A surface that mixes acidic side chains with hydrophobic patches and exposed backbone poses a chemical problem: a binder must cover the greasy parts while finding partners for the polar groups it takes out of water. The target here, a HicB family antitoxin from a type II toxin-antitoxin system of Gammaproteobacteria, presented such a surface to an antibody Fv.

Target sequence: MQPYLIEMLWSAEDNAYLCIAPDLPGCSAVGDTPVEAVREMQDAMTAWLEACVAMGREQPQPIAQFRRVA

Starting antibody: VH: QVQLVQSGAEVRKPGASVTVSCKTSGYGFRSHSYVWVRQAPGQGLEWMGVIKRKAGDQYFAQKFKGRVTLTRDTSTSTVFMELSSLRSDDTAIYYCAREMWDRVDGYPTKIILFWGQGTLVTVSS VL: DIVMTQSPLSLPVTPGEAASISCRSSQSLLDSDGYSLLDWYLQKPGQSPQLLIYLASNRFTGVPHRFSGSGSGTEFTLKISRVEAEDVGVYYCMQHRSGYTFGQGTKVEIK

A model of the two together, with the target as the first chain:
Amino acid sequence: MQPYLIEMLWSAEDNAYLCIAPDLPGCSAVGDTPVEAVREMQDAMTAWLEACVAMGREQPQPIAQFRRVA
Amino acid sequence: QVQLVQSGAEVRKPGASVTVSCKTSGYGFRSHSYVWVRQAPGQGLEWMGVIKRKAGDQYFAQKFKGRVTLTRDTSTSTVFMELSSLRSDDTAIYYCAREMWDRVDGYPTKIILFWGQGTLVTVSS
Amino acid sequence: DIVMTQSPLSLPVTPGEAASISCRSSQSLLDSDGYSLLDWYLQKPGQSPQLLIYLASNRFTGVPHRFSGSGSGTEFTLKISRVEAEDVGVYYCMQHRSGYTFGQGTKVEIK
Repeated sequence: MQPYLIEMLWSAEDNAYLCIAPDLPGCSAVGDTPVEAVREMQDAMTAWLEACVAMGREQPQPIAQFRRVA
Repeated sequence: QVQLVQSGAEVRKPGASVTVSCKTSGYGFRSHSYVWVRQAPGQGLEWMGVIKRKAGDQYFAQKFKGRVTLTRDTSTSTVFMELSSLRSDDTAIYYCAREMWDRVDGYPTKIILFWGQGTLVTVSS
Repeated sequence: DIVMTQSPLSLPVTPGEAASISCRSSQSLLDSDGYSLLDWYLQKPGQSPQLLIYLASNRFTGVPHRFSGSGSGTEFTLKISRVEAEDVGVYYCMQHRSGYTFGQGTKVEIK
């Protein structure tokens, strides 16, 4: 697996920790603790990337960590 | 790869109840919310309700309050929608769908990304 | 309840021509950060809906660039710069500012 950026946020709506990978659209996970959220996120990223291969899509490049946000 | 597979078509008489199941294959059942949307023949999409990742955390369109029950079962990765007191105008295709988080310019938002194949429920005398 | 109104409800187009679909909400869809909580879906014949545009103007991954969304607050537009045969289907706007509400749908067909 390429080194994709993982962002963690607190979601008041879900009352939980939220993980999002900006380079992997729609790839996210939620957990009651930061550790649980990251564990769920690792599974989510693996499955997301496997779905790309199964559908014949190219895997995204891990560029989000190198962007400067204004 | 996430797939949502729904139970088969149902026929019911007015006044009965129906349950549609929606099984997730792949990852993330515990982490995600599920929405239910229906579509009467020749009509548009109509949101019915959402069940959050915790089963007791559910919300409904006003039209369906009191008639719709949503449940989720982690051991089978399945969401269930029960519609009671059926009427002929409840004849529709019922979709389950999974919400995912995505992000735009640092703003997290929910999108409805994975959809089941739909389940036709026919209510007739 | 937020009411979503689409126009036109039927849109026959010639392949290669542009198409424009309007969506109006009864209340502002802006959140506190200035994003409009309005998404666009396409339902092709015999298929489940698929996401096209979220937050008014953001194309989901894999959606062709001929699709563009614009608008803010209460007025939104989906444009298809050159309609292709595969674009046939019913287009829905959906608000998620308070619950979820779909517009009535706009049926796009080839004439």

All structures and binding outcomes were computational estimates, and none was measured. Antibody residues are marked HC (heavy chain) or LC (light chain) and numbered sequentially along each chain; unmarked residues belong to the target. Each trial was compared with the working design, the best one up to that point.

Trial 1 put threonine in place of HC Ser31, proline in place of HC Arg103 and serine in place of HC Lys110, and was computed to be unfavorable. The serine had rested against Ala29 and Val30, while the arginine formed a salt bridge with Glu7 and the lysine with Glu13 and Asp14. Losing positive charge beside these acids may have mattered, but the variant could not be placed reliably.

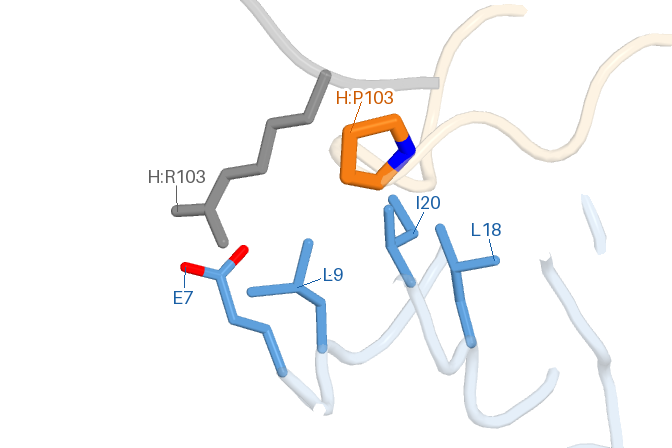
Proline in place of HC Arg103, overlaid on the earlier pose near Glu7, Leu9, Leu18 and Ile20, with the old side chain gray, the new one orange and target residues blue. Each close-up shows one of several predicted models, with close polar atoms joined by dashes; a bond that most other predictions lack is treated as absent in the text.

Trial 2 combined threonine in place of HC Asp102, valine in place of HC Pro108 and asparagine in place of LC Asp31. The result was computed to be favorable. In CDR-H3, threonine kept the hydrogen bond to the Gly26 backbone, and valine lay against Ile20 where proline had met Leu9. LC position 31 made no lasting contact either way. Shedding negative charge plausibly suited an acidic target, though no replacement was tested alone. All three entered the working design.

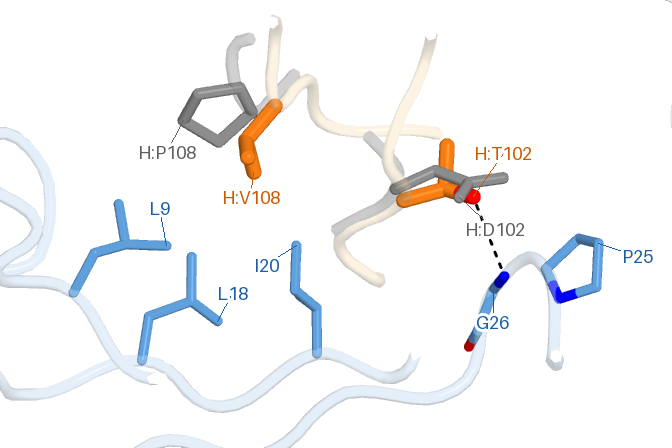
Valine in place of HC Pro108 and threonine in place of HC Asp102, with Leu9, Ile20, Pro25 and Gly26.

In trial 3, tyrosine in place of HC Trp101 was computed to be strongly favorable. Both aromatic residues lay against Leu18 and Ser28, hydrogen-bonded to Asp14 and used their backbone to bond with Ser28. Tryptophan had also pressed against Glu13 and Asp14, so the smaller ring may have supplied the same bonds with less crowding of these acids. The tyrosine was carried forward.

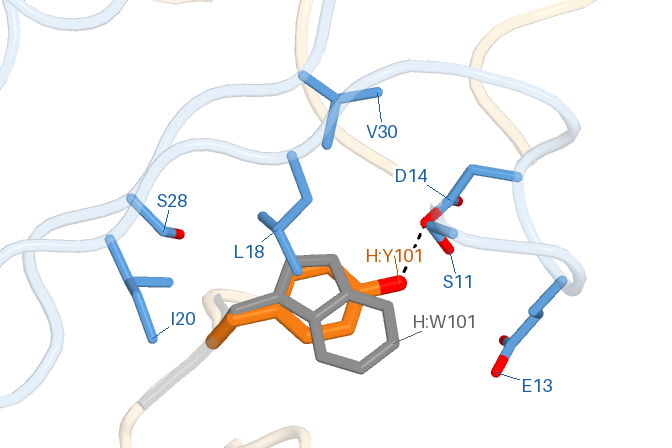
Tyrosine in place of HC Trp101, among Glu13, Asp14, Leu18 and Ser28.

Leucine in place of HC Tyr101, in trial 4, was computed to be strongly unfavorable. No dependable binding geometry emerged. Leucine has neither a flat ring nor a group able to hydrogen-bond with Asp14, which suggested that hydrophobicity alone was insufficient here.

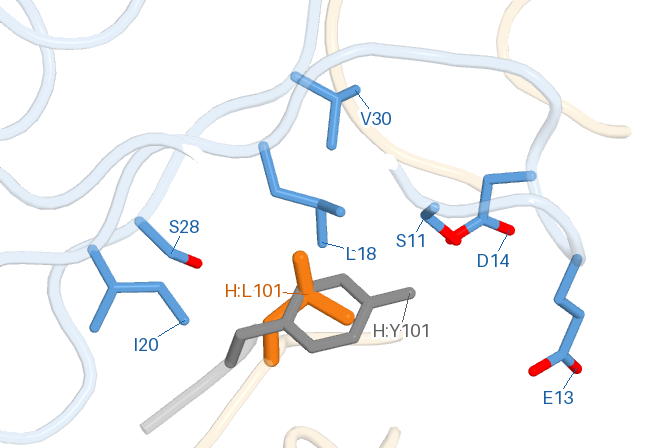
Leucine in place of HC Tyr101, with Asp14, Leu18 and Ser28.

Trial 5 introduced serine in place of HC Arg30, histidine in place of HC Arg53 and glycine in place of HC Asp105, a set computed to be favorable. Position 30 gave up its salt bridge to Glu36, and position 105 stayed clear of the target. In CDR-H2, histidine traded a salt bridge with Asp32 for a hydrogen bond and touched Asp14 as well as Val30. HC Ser31 gained a backbone-to-backbone bond with Val30 and a hydrogen bond to Glu40, while HC Lys52 paired with Asp14. A closer fit of these loops may have outweighed the lost arginines. The three replacements joined the working design together.

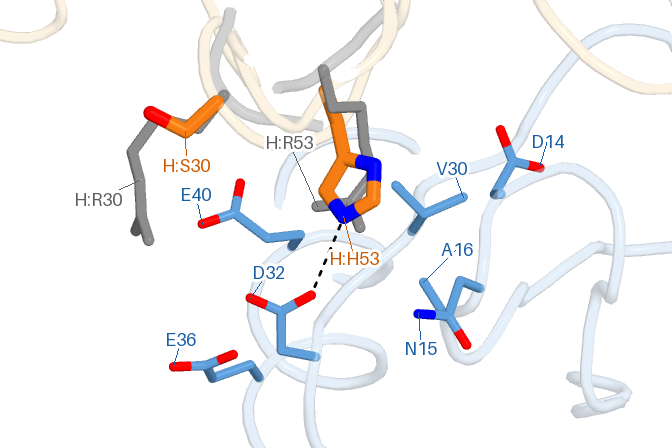
Histidine in place of HC Arg53 and serine in place of HC Arg30, near Asp14, Val30, Asp32 and Glu36.

Trial 6, histidine in place of HC Ser31, was computed to be strongly unfavorable. The ring touched Val30 and Glu36, but the serine's hydrogen bonds to Val30 and Glu40 disappeared, as did that of HC His53 to Asp32. The larger side chain probably kept CDR-H1 from approaching the target's strand closely.

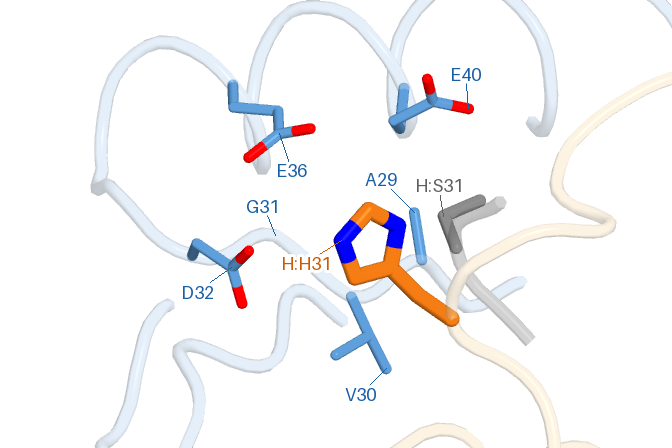
Histidine in place of HC Ser31, beside Val30, Glu36 and Glu40.

Trial 7 brought lysine in place of HC Ser33, phenylalanine in place of HC Lys54 and isoleucine in place of HC Arg103; together they were computed to be unfavorable. The new lysine paired with Glu13 and Asp14, but HC Lys52 lost those same salt bridges. Phenylalanine lay along Val30, Gly31 and Asp32, and isoleucine stayed against Ile20 and Pro22, at the cost of the bridges to Asp32 and Glu7. The added hydrophobic surface apparently did not repay the lost charge pairs.

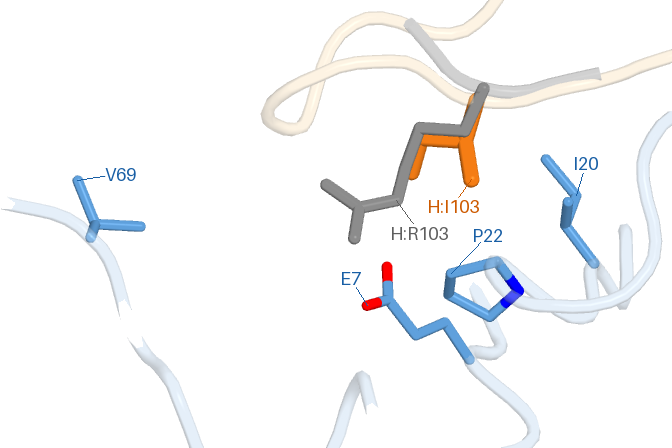
Isoleucine in place of HC Arg103, with Glu7, Ile20 and Pro22.

For trial 8, with alanine in place of HC Ser31, glycine in place of HC Tyr101 and tryptophan in place of LC Phe60, the outcome was computed to be strongly unfavorable. Alanine and glycine preserved the backbone bonds to Val30 and Ser28 but could not hydrogen-bond to Glu40 or Asp14. Tryptophan reached Gly26 in addition to Pro25. Removing the tyrosine ring from Leu18 was a likely cost, although it was not isolated.

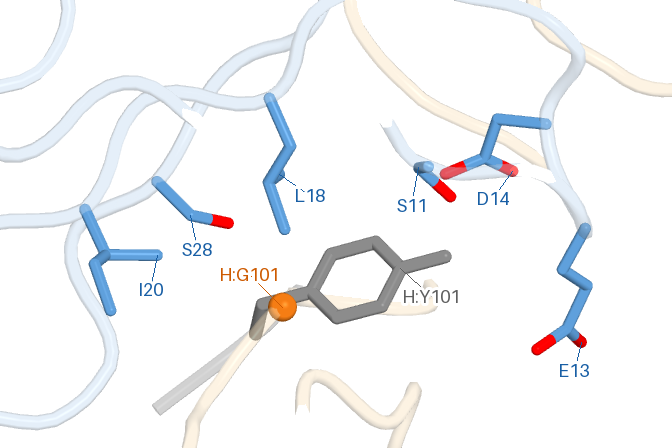
Glycine in place of HC Tyr101, near Asp14, Leu18 and Ser28.

Trial 9 used tyrosine in place of HC Lys54, histidine in place of HC Met100 and isoleucine in place of HC Arg103, and was computed to be strongly unfavorable. Tyrosine hydrogen-bonded to Glu36, while histidine bonded to the Gly26 backbone but left Ser28. As in trial 7, the salt bridges to Asp32 and Glu7 vanished, again suggesting that at least one was valuable.

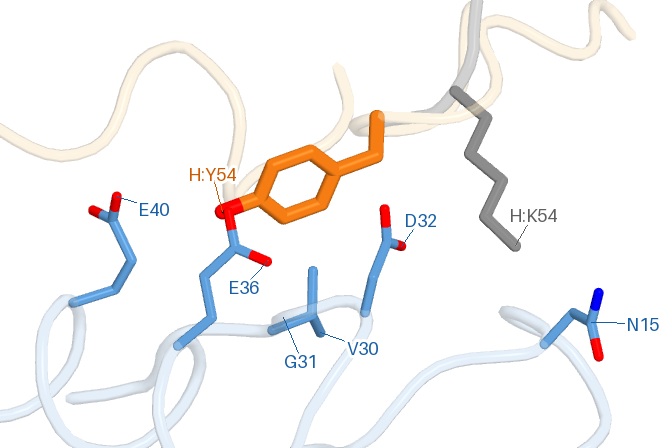
Tyrosine in place of HC Lys54, alongside Val30, Gly31, Asp32 and Glu36.

Phenylalanine in place of HC Tyr27, in trial 10, was computed to be about neutral. Either ring lay on the helix at Asp43, Ala44 and Ala47, so the hydroxyl seemed dispensable. The working design kept its tyrosine.

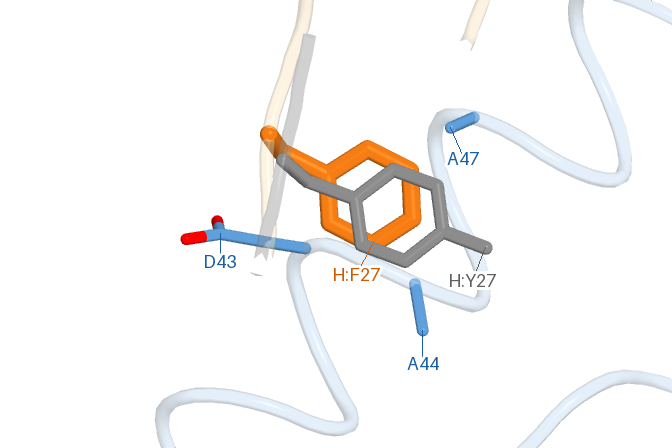
Phenylalanine in place of HC Tyr27, with Asp43, Ala44 and Ala47.

Trial 11 tested phenylalanine in place of HC Leu113, which was computed to be unfavorable. The ring made fuller contact with Gly26, which leucine had only grazed, but HC Met100 left Ser28 and LC Phe60 left Pro25. The extra bulk may have displaced these neighbors.

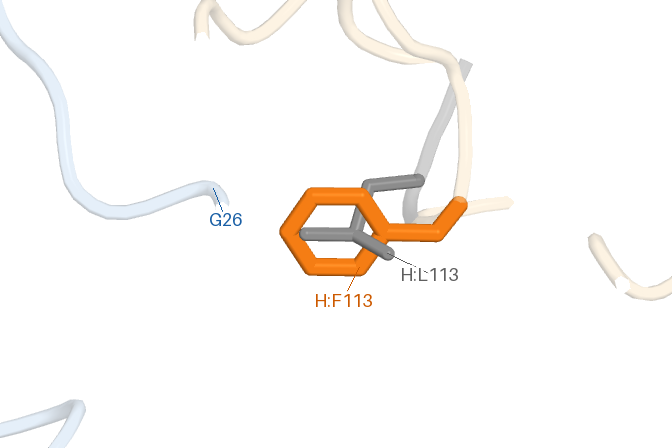
Phenylalanine in place of HC Leu113, next to Gly26.

In trial 12, tyrosine in place of HC Ser31 was computed to be unfavorable. It merely brushed Val30 and Glu36, and the serine's hydrogen bonds were lost along with the bond from HC His53 to Asp32. As with histidine, a ring seemed too large for this spot.

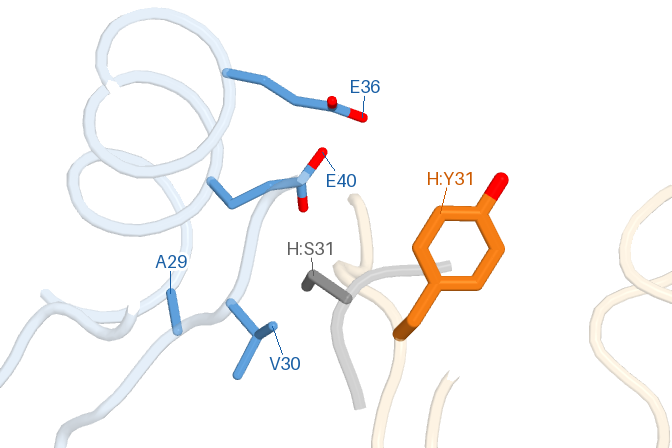
Tyrosine in place of HC Ser31, near Val30, Glu36 and Glu40.

Trial 13 combined tryptophan in place of HC Tyr101, serine in place of HC Gly105 and lysine in place of HC Gly106. This was computed to be strongly unfavorable. Tryptophan again pressed against Glu13 and Asp14, consistent with trial 3. Positions 105 and 106 stayed off the target, although replacing their glycines might have restricted the loop's shape.

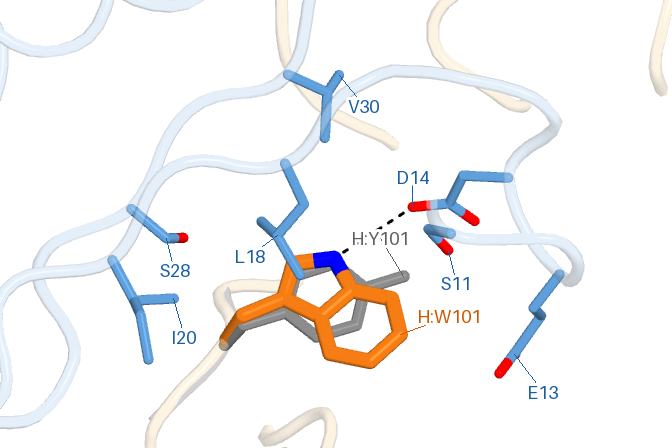
Tryptophan in place of HC Tyr101, among Glu13, Asp14, Leu18 and Ser28.

Histidine in place of HC Gly28, in trial 14, was computed to be strongly unfavorable. Glycine had only skimmed Glu40, whereas histidine hydrogen-bonded to Glu40 and Asp43. Elsewhere, HC His53 lost its bond to Asp32 and LC Thr61 left Arg57. The binder may have shifted, but the contacts did not explain so large a penalty.

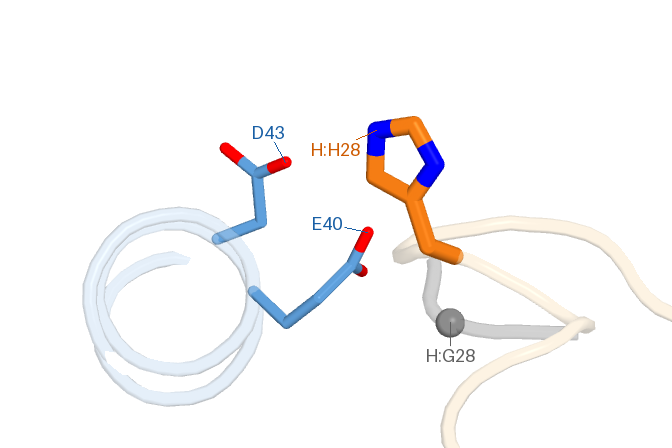
Histidine in place of HC Gly28, with Glu40 and Asp43.

Trial 15 put aspartate in place of HC Ser33, tryptophan in place of HC Tyr101 and asparagine in place of LC Thr61, a combination computed to be strongly unfavorable. Aspartate brought a negative charge close to Asp14, and position 101 no longer hydrogen-bonded to that residue. Asparagine touched Trp48 and bonded through its backbone to Arg57. Repulsion and the larger ring could both have contributed to the decline.

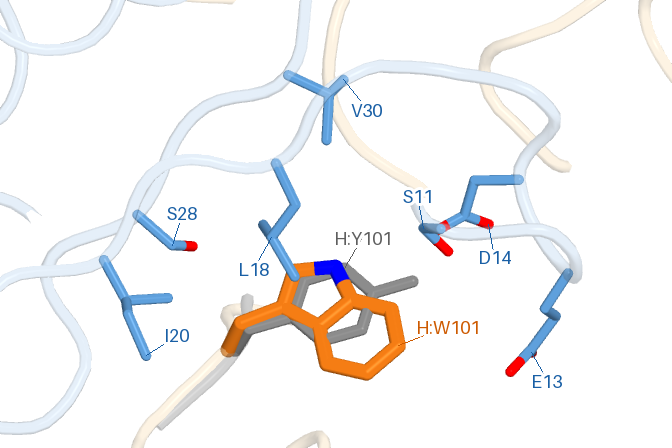
Tryptophan in place of HC Tyr101, with Asp14, Leu18 and Ser28.

The best design overall was the one from trial 5. It carried HC Ser30, HC His53, HC Tyr101, HC Thr102, HC Gly105, HC Val108 and LC Asn31. Its interface was modelled with confidence, and its predicted binding was far better than that of the starting antibody.

Final antibody: VH: QVQLVQSGAEVRKPGASVTVSCKTSGYGFSSHSYVWVRQAPGQGLEWMGVIKHKAGDQYFAQKFKGRVTLTRDTSTSTVFMELSSLRSDDTAIYYCAREMYTRVGGYVTKIILFWGQGTLVTVSS VL: DIVMTQSPLSLPVTPGEAASISCRSSQSLLNSDGYSLLDWYLQKPGQSPQLLIYLASNRFTGVPHRFSGSGSGTEFTLKISRVEAEDVGVYYCMQHRSGYTFGQGTKVEIK

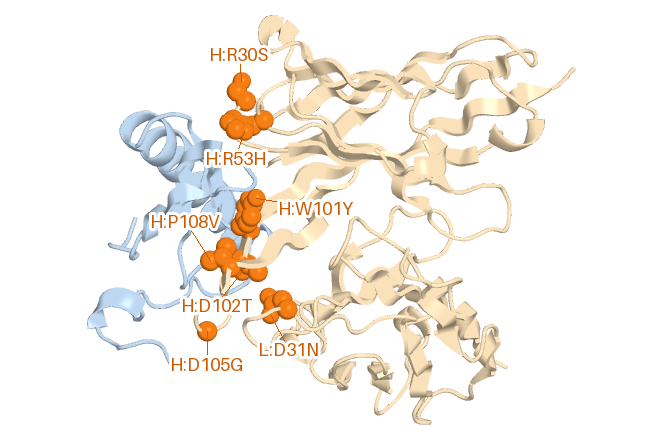
The whole final complex, with the target pale blue, the binder pale orange and side chains that differ from the start as orange spheres.

The predictions favored tyrosine at HC 101, offering a ring to Leu18 and a hydrogen bond to Asp14, and a small polar serine at HC 31, close to Val30 and Glu40. These were the best-supported preferences. Favored designs also kept positive side chains at HC 52, 54, 103 and 110, facing Glu13, Asp14, Asp32 and Glu7, and either tyrosine or phenylalanine at HC 27 against the helix. Histidine at HC 53, threonine at HC 102 and valine at HC 108 were supported only in combinations.

The predictions argued against added bulk at HC 28, 31 and 113, and against a larger or nonaromatic residue at HC 101. More tentatively, they disfavored either charge at HC 33 and the exchange of the salt bridges at HC 54 and 103 for hydrophobic contact.